# Fitting a helical minibinder to a MarR family regulator

The chemical problem at this site was how to cover a mixed surface: aromatic and aliphatic side chains lay among polar loops and many carboxylates, so burying one kind of group meant accommodating the others. The target was a MarR family transcriptional regulator from Peptostreptococcus, possibly a single domain of it, and the binder was an 86-residue minibinder with two helices facing the site.

Target sequence: MELREFSSLLHRVKNLENRLSKNFEKNTGFSLTRYEMMMFLKEHNSCLQVDIQSYLKIDQAAITRHLKILEKKGLVTRVRNAKNNREIFVSLTDAARKELANCQLSSEENNEFIRLTIARQDLEELEDVLDRIEEILDK

Starting binder sequence: MSEEERLRREEEELEELIRAAGEALGKQIEKYRRYSEGVEERGLDNPENQAILDKLQREIEATGSFSQGLFREAEEVRRRRRRARR

Predicted starting complex, target first:
Amino acid sequence: MELREFSSLLHRVKNLENRLSKNFEKNTGFSLTRYEMMMFLKEHNSCLQVDIQSYLKIDQAAITRHLKILEKKGLVTRVRNAKNNREIFVSLTDAARKELANCQLSSEENNEFIRLTIARQDLEELEDVLDRIEEILDK
Amino acid sequence: MSEEERLRREEEELEELIRAAGEALGKQIEKYRRYSEGVEERGLDNPENQAILDKLQREIEATGSFSQGLFREAEEVRRRRRRARR
Repeated sequence: MELREFSSLLHRVKNLENRLSKNFEKNTGFSLTRYEMMMFLKEHNSCLQVDIQSYLKIDQAAITRHLKILEKKGLVTRVRNAKNNREIFVSLTDAARKELANCQLSSEENNEFIRLTIARQDLEELEDVLDRIEEILDK
Repeated sequence: MSEEERLRREEEELEELIRAAGEALGKQIEKYRRYSEGVEERGLDNPENQAILDKLQREIEATGSFSQGLFREAEEVRRRRRRARR
């Protein structure tokens, strides 16, 4: 693959991601990143901030900014380790669990942000391609 | 049982342990916060109450370290599982 073909592909991916994320936020009220953070915490109850960061694969400044937004909204609690200021324990609040439940129920009833009519097989093939790319990048 | 199926079960077991550790961690954090707020409100900052707060914090640290180890194992299992699906 020539460099120009690769750069065009990356531009298309970035454009599609931006459009899908905007649509997701419009229909759910949460940025995609903050939704993924809240779901990760819901699935694991409480964890270290670095585990969330590893899951999202974003830098430390970005994870901190998102968690502070959620904390200000009363959706997470953060407890800093007194012996190691870099260790922050994060928990999802009951208010956040309620908001996530309401969001899921509303999206199932409305089904607007899930209106991607892509066949399940095509989505599975896309996931396989994404897995291969991630494996290459993680080497 | 195939390698992919064995790894899938291992991942599920790790996720169950992660959930349990996270539940314990959350309870420990809430207990620490309530106790700390109570001490602060009543002005009872003395060596006995500080020892209790220190113990609670050590429990949080131990559970957090255990949880972090489980997350690392789960990520490694997921990586191996992706290769097995090839």

All structures and outcomes here were computed, and none was tested in the lab. Each design was built on the best one so far, the baseline, and compared with it.

## Around the target's Asn45 and Glu135

The first design combined E23R in helix 1 with F66Y in helix 2, and it came out ahead in the prediction. The binder's Glu23 had only grazed the target's Asn45, whereas Arg23 rested against it. Position 66 had no consistent target contact with either ring. The binder's Arg19 traded a backbone hydrogen bond with Asn45 for contact with the target's Glu43, and its Glu75 gained a salt bridge to the target's Lys57 while nearing the like-charged Asp138. Arginine plausibly suited this acidic neighborhood, though neither substitution was tested alone. Both entered the baseline.

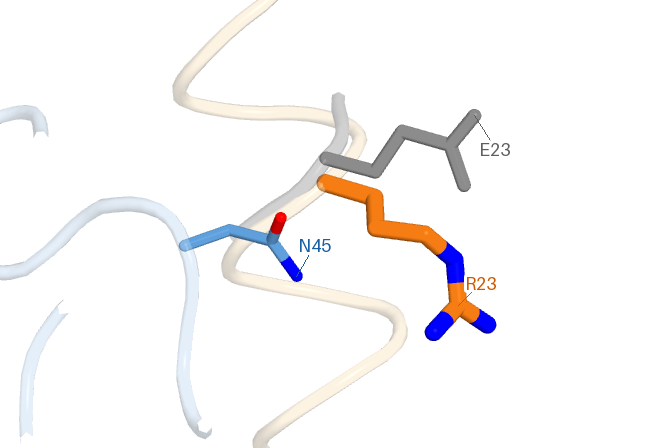
E23R beside the target's Asn45, with the old side chain in gray, the new one in orange and target residues in blue. Only one of the repeated predictions is pictured each time, with dashes for its possible hydrogen bonds; the text follows the consensus of the predictions, so the two can differ.

R83A, near the end of helix 2, made no appreciable difference to the prediction. The binder's Arg83 had lain against the target's Glu135, which alanine hardly reached. Despite the opposite charges, that contact apparently contributed little. Arg83 stayed.

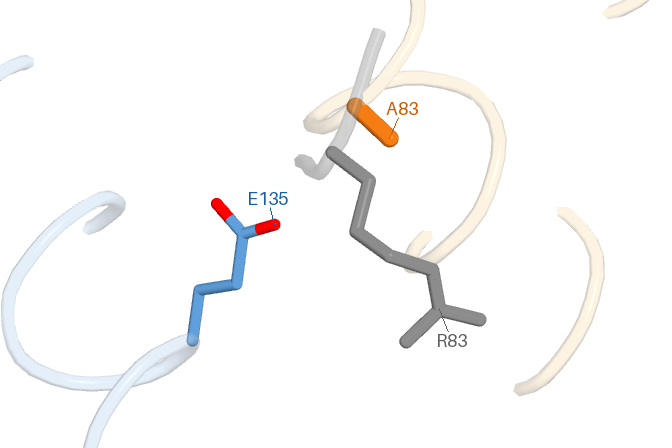
R83A next to the target's Glu135.

## The target's His44 and its neighbors

With G26S in helix 1 and F71Q in helix 2, the predicted effect was strongly negative. The binder could no longer be placed reliably, so there were no new contacts to read. In the baseline, its Phe71 had sat against the target's Phe40, His44, Cys47 and Asp51, and its Gly26 had skimmed Ser46 and Ser91. Flexible, polar glutamine may have been a poor replacement for the ring, or serine may have crowded a close approach. Neither was retained.

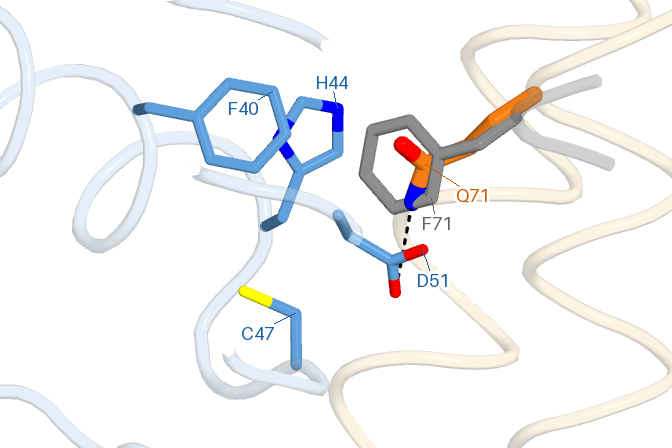
F71Q among the target's Phe40, His44, Cys47 and Asp51.

I18H in helix 1 came out behind in the prediction. The binder's Ile18 had leaned on the target's His44, and His18 kept that contact and added a hydrogen bond. Backbone hydrogen bonds to the target's Asn45 and Ser46 also appeared. However, the binder's Glu15 lost its hydrogen bond to His44, and Phe71 lost contact with His44 and Cys47. The new polar interaction seemed to cost more in the surrounding fit than it returned, and isoleucine was kept.

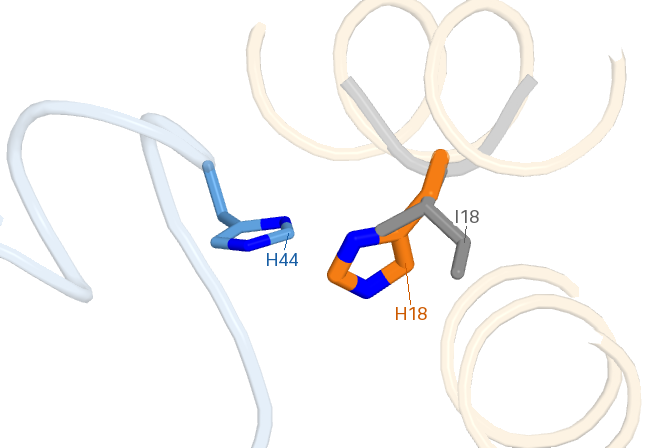
I18H against the target's His44.

For E15D with R23M, both in helix 1, the predicted effect was negative. Aspartate, one methylene shorter than glutamate, failed to hold the hydrogen bond from binder position 15 to the target's His44, and Met23 only brushed Asn45. Helix 1 gained backbone hydrogen bonds to Asn45 and Ser46, but side-chain contacts with the target's Glu43, Val79 and Lys57 disappeared. Lost reach at position 15 and lost charge at position 23 were both plausible causes. The baseline stood.

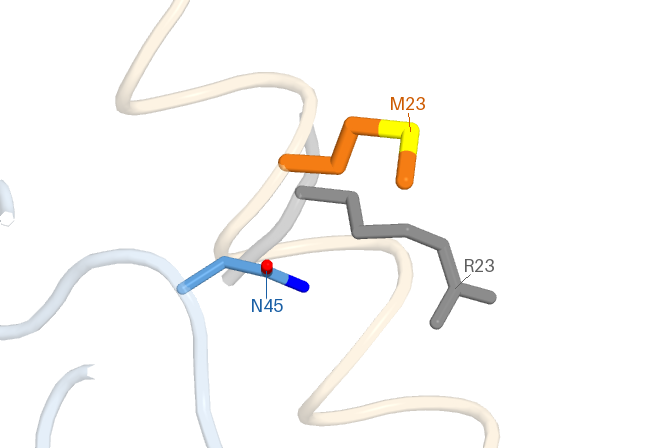
R23M beside the target's Asn45.

G64L and F71Y, both in helix 2, put the next design behind in the prediction. The binder's Leu64 pressed on the target's Leu48 and Phe89, which glycine had scarcely met. Tyr71 kept His44 and Asp51 but lost Phe40 and Cys47. The whole binder shifted, gaining contacts at the target's Asn45, Asn81 and Ala82 while losing others, including the hydrogen bond from its own Glu15 to His44. The bulk of either the leucine or the added hydroxyl may have displaced it, and both were dropped.

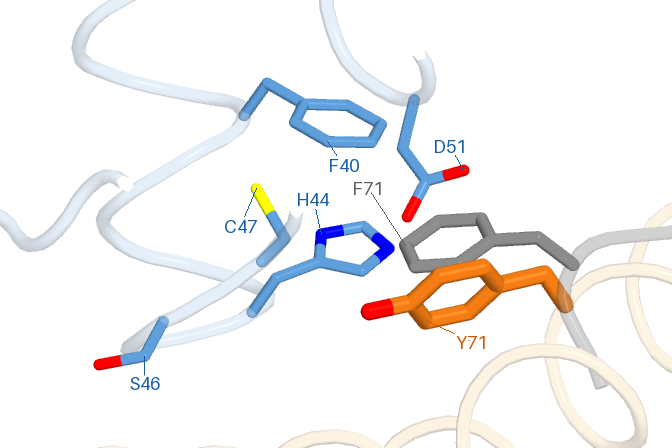
F71Y with the target's Phe40, His44, Ser46, Cys47 and Asp51.

E15H together with R19M fell far behind in the prediction, with no dependable placement of the binder. These substitutions, a turn apart in helix 1, removed the glutamate that had hydrogen-bonded to the target's His44 and the arginine that had lain against Glu43. Losing both charged side chains may have unseated this end of the helix, though their shares could not be separated. Neither was carried forward.

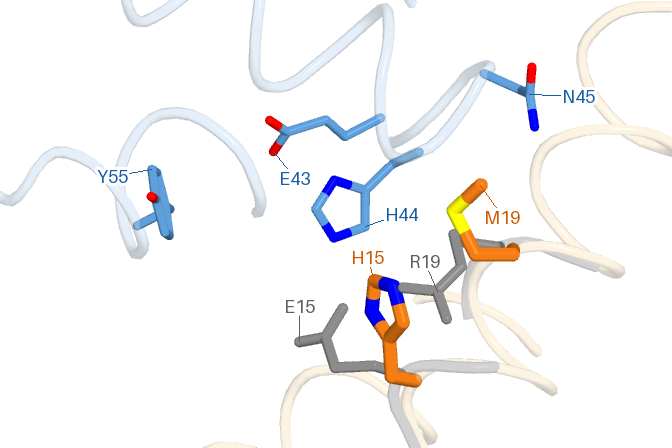
R19M and E15H near the target's Glu43, His44, Asn45 and Tyr55.

## The target's Glu135, Phe89 and Lys83

R83I left the prediction essentially unchanged. The binder's isoleucine made no lasting contact with the target, giving up the one Arg83 had with Glu135, and the binder's Glu75 no longer sat close to the like-charged Asp138. Together with the alanine result, this suggested that position 83 mattered little. The baseline kept its arginine.

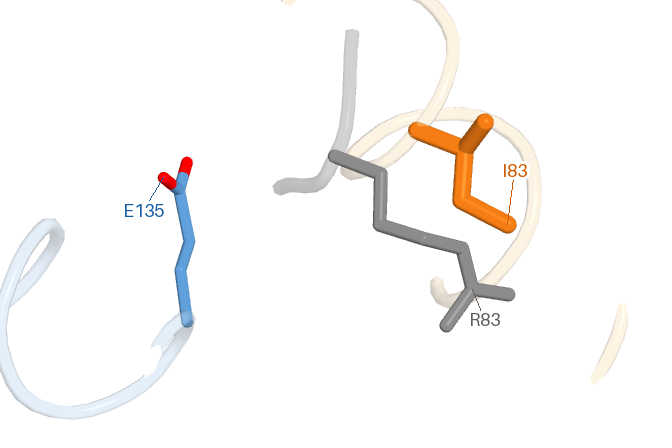
R83I near the target's Glu135.

L25I in helix 1 with G64A in helix 2 came out about level in the prediction. The binder's Ile25 retained the target's Ser46 and Phe89 but lost Cys47, while Ala64 made fuller contact with Leu48 and Phe89 than glycine had. Elsewhere, gains at the target's Asn45, Asn81 and Lys83 accompanied losses at Val79 and Cys47. A methyl group seemed tolerable at position 64, at least alongside Ile25, but the pair was not adopted.

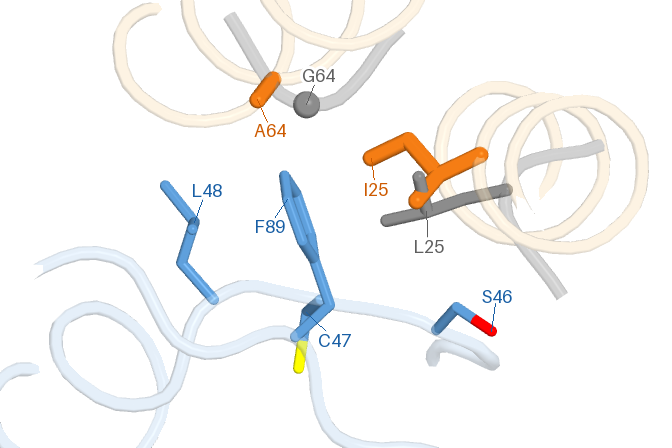
L25I and G64A against the target's Ser46, Cys47, Leu48 and Phe89.

The predicted effect of I60M, alone in helix 2, was large and positive. Both the old and new binder side chains lay against the target's Phe89. The binder's Glu61 gained a hydrogen bond to the target's Asn81, but Arg58 approached the like-charged Lys83, and contacts with the target's Lys57 and Tyr55 were lost. These changes did not explain the size of the gain. Methionine is unbranched and flexible, and its sulfur interacts well with aromatic rings, so it may have fitted Phe89 more closely. Met60 joined the baseline.

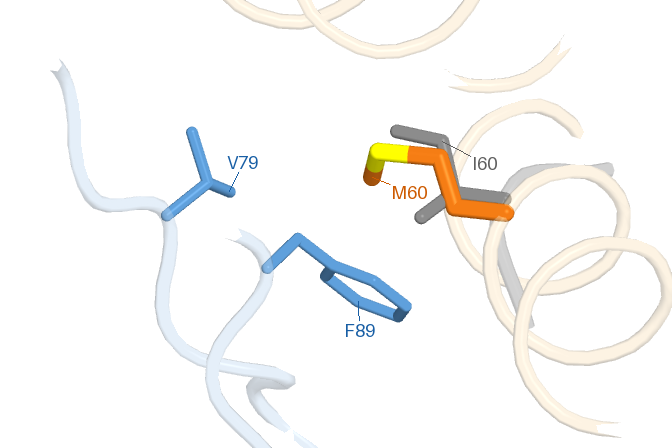
I60M beside the target's Val79 and Phe89.

Pairing E15R with I29P in helix 1 gave a negative predicted effect. The binder's Arg15 had no stable target contact, so the hydrogen bond to His44 was gone. Pro29 touched the target's Val79 and Phe89, where Ile29 had touched Phe89 and Ser91. The binder's nearby Tyr32 and Arg33 came away from the target's strand, although contacts formed with Lys83 and Glu134. Proline lacks a backbone NH and may have distorted the helix, but the change at position 15 could also have been responsible. Both were discarded.

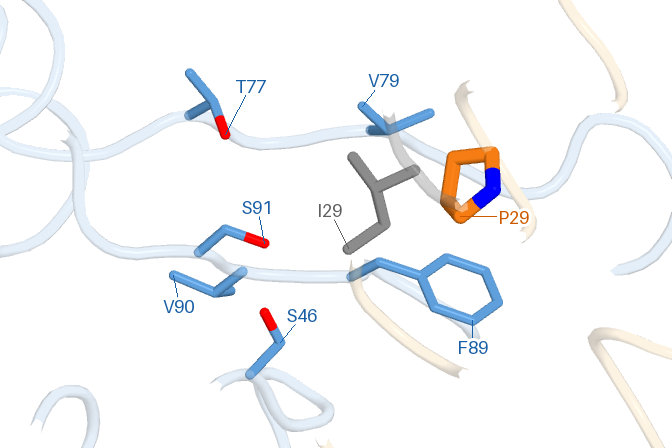
I29P facing the target's Ser46, Thr77, Val79, Phe89, Val90 and Ser91.

R58N in helix 2 had a neutral predicted effect. The binder's Arg58 had been close to the target's positively charged Lys83, and asparagine replaced that pairing with a hydrogen bond. The chemistry looked more favorable, but a flexible loop lysine can probably avoid a like charge at little cost. Arg58 remained.

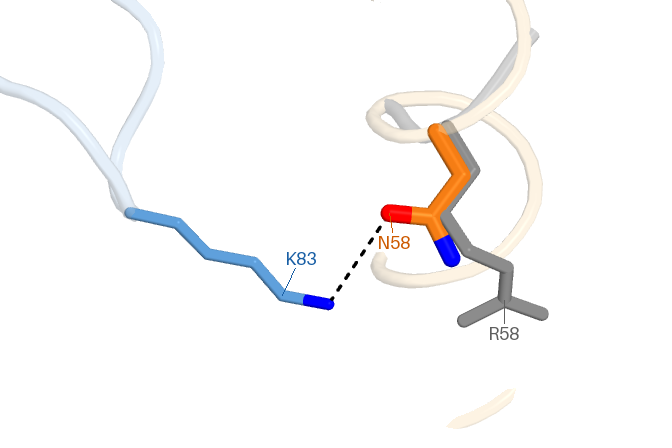
R58N next to the target's Lys83.

## The target's Asp51 and the Val79 strand

R33V in helix 1 and F71H in helix 2 together came out roughly even in the prediction. The binder's Val33 hardly reached the target's Thr77 and Val79, against which Arg33 had rested. His71 kept Phe40, His44 and Asp51, losing only Cys47, and the salt bridge from the binder's Glu75 to the target's Lys57 returned. A compact, flat ring appeared able to stand in for phenylalanine. Neither substitution was taken up.

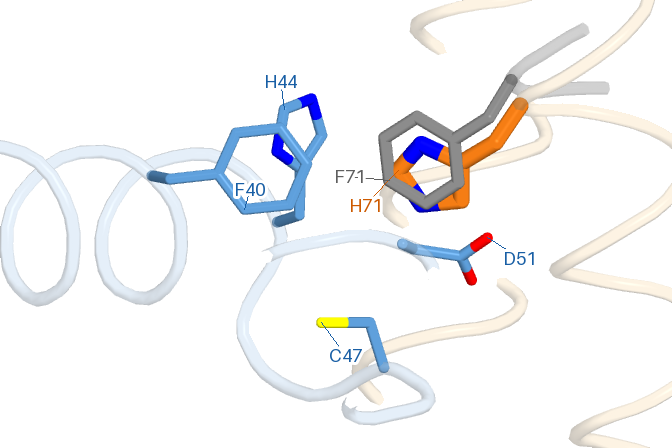
F71H among the target's Phe40, His44, Cys47 and Asp51.

I29W in helix 1, with R86Y at the binder's C-terminus, came out far behind in the prediction. Trp29 met the target's Val79 instead of Phe89 and Ser91, while Tyr86 lay against the target's Arg132 as arginine had. The salt bridge to the target's Lys57 reappeared, but the binder's Arg33 lost Thr77 and Val79, and its Glu61 lost the hydrogen bond to Asn81. An indole too large for the space seemed the likelier cause, though it was not isolated. The baseline held.

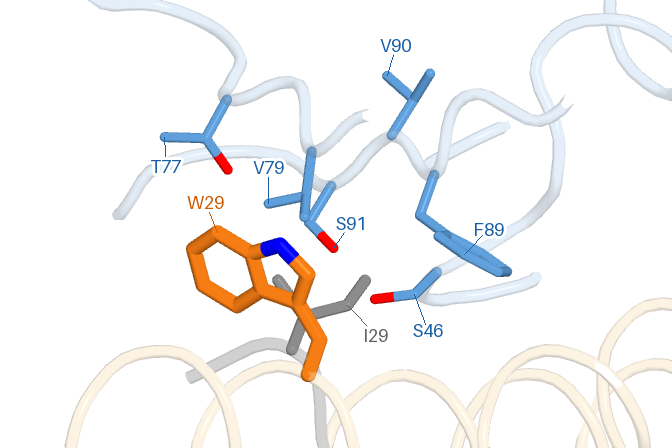
I29W facing the target's Ser46, Thr77, Val79, Phe89, Val90 and Ser91.

For Q57M and Q68H, both in helix 2, the predicted effect was positive. The binder's Gln57 had only skirted the target's Val79 to Ala82 stretch and Phe89, whereas Met57 settled against Asn81 and Phe89. His68 preserved glutamine's contacts with the target's Leu48 and Asp51 and added a hydrogen bond to Asp51. More nonpolar cover for the aromatic ring and a donor for the carboxylate were both credible contributors. The two entered the baseline together.

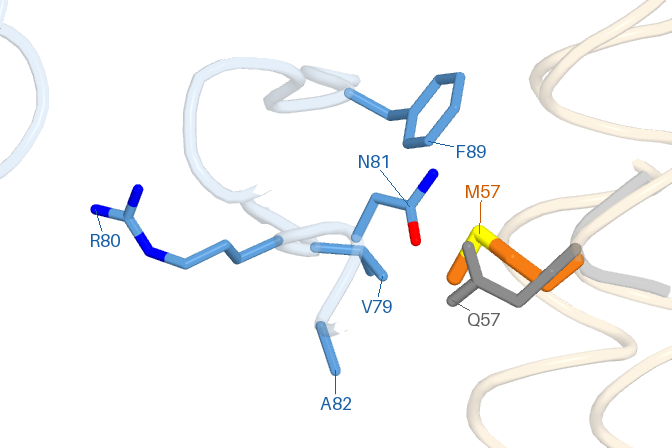
Q57M near the target's Val79, Arg80, Asn81, Ala82 and Phe89.

R33N in helix 1 with R79E in helix 2 barely moved the prediction. The binder's Asn33 made only glancing contact with the target's Thr77 and Val79, and its Glu79 lost arginine's faint contact with Asp138. Phe71 picked up the target's Tyr55. As with valine, shortening position 33 seemed to cost little. Both arginines were kept.

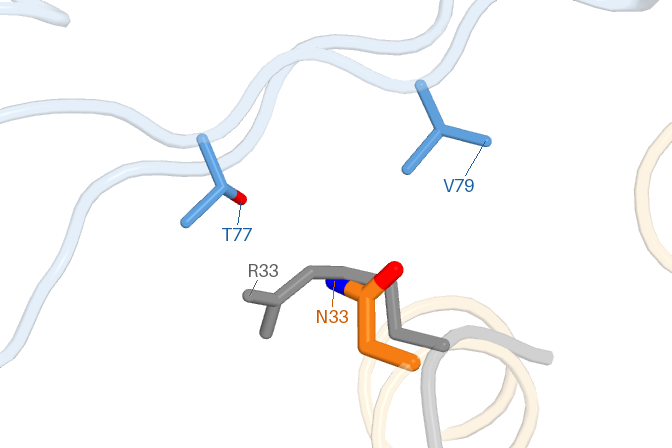
R33N beside the target's Thr77 and Val79.

## The whole interface

The best design carried E23R, Q57M, I60M, F66Y and Q68H. It came out far ahead of the starting binder in the prediction, with a confidently modelled interface.

Final binder sequence: MSEEERLRREEEELEELIRAAGRALGKQIEKYRRYSEGVEERGLDNPENQAILDKLMREMEATGSYSHGLFREAEEVRRRRRRARR

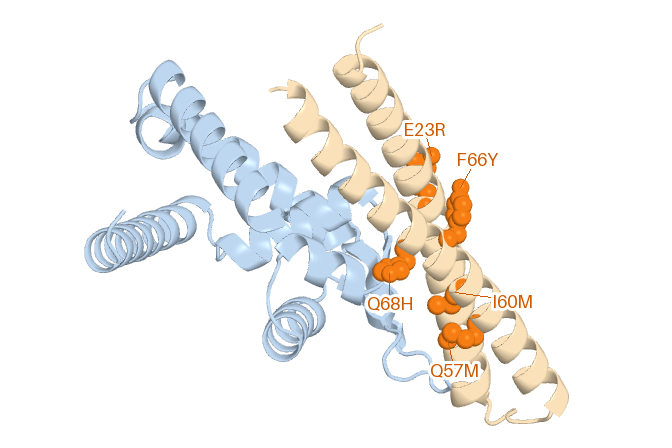
The final complex, with the target in pale blue, the binder in pale orange and side chains that differ from the start as orange spheres.

The predictions favored flexible nonpolar cover for the target's Phe89 and Val79. Methionine at binder position 60 had the clearest support, and it was accompanied by Met57, Leu25 and Ile29. Around the target's His44, they favored Ile18, Glu15 as a hydrogen-bond partner, and a compact ring at position 71, either phenylalanine or histidine. The binder's Arg19 and His68 complemented the target's Glu43 and Asp51. Positions 33, 58 and 83 tolerated the replacements tried, while the salt bridges from the binder's Arg82 and Arg85 to the target's acidic C-terminal helix went untested.

The predictions argued against histidine at binder position 18. On the weaker evidence of paired substitutions, they also disfavored replacing Glu15 or Arg19, proline or tryptophan at 29, serine at 26, leucine at 64, and glutamine or tyrosine at 71. Overall, they favored a close fit around the target's aromatic side chains over extra hydrogen bonds alone.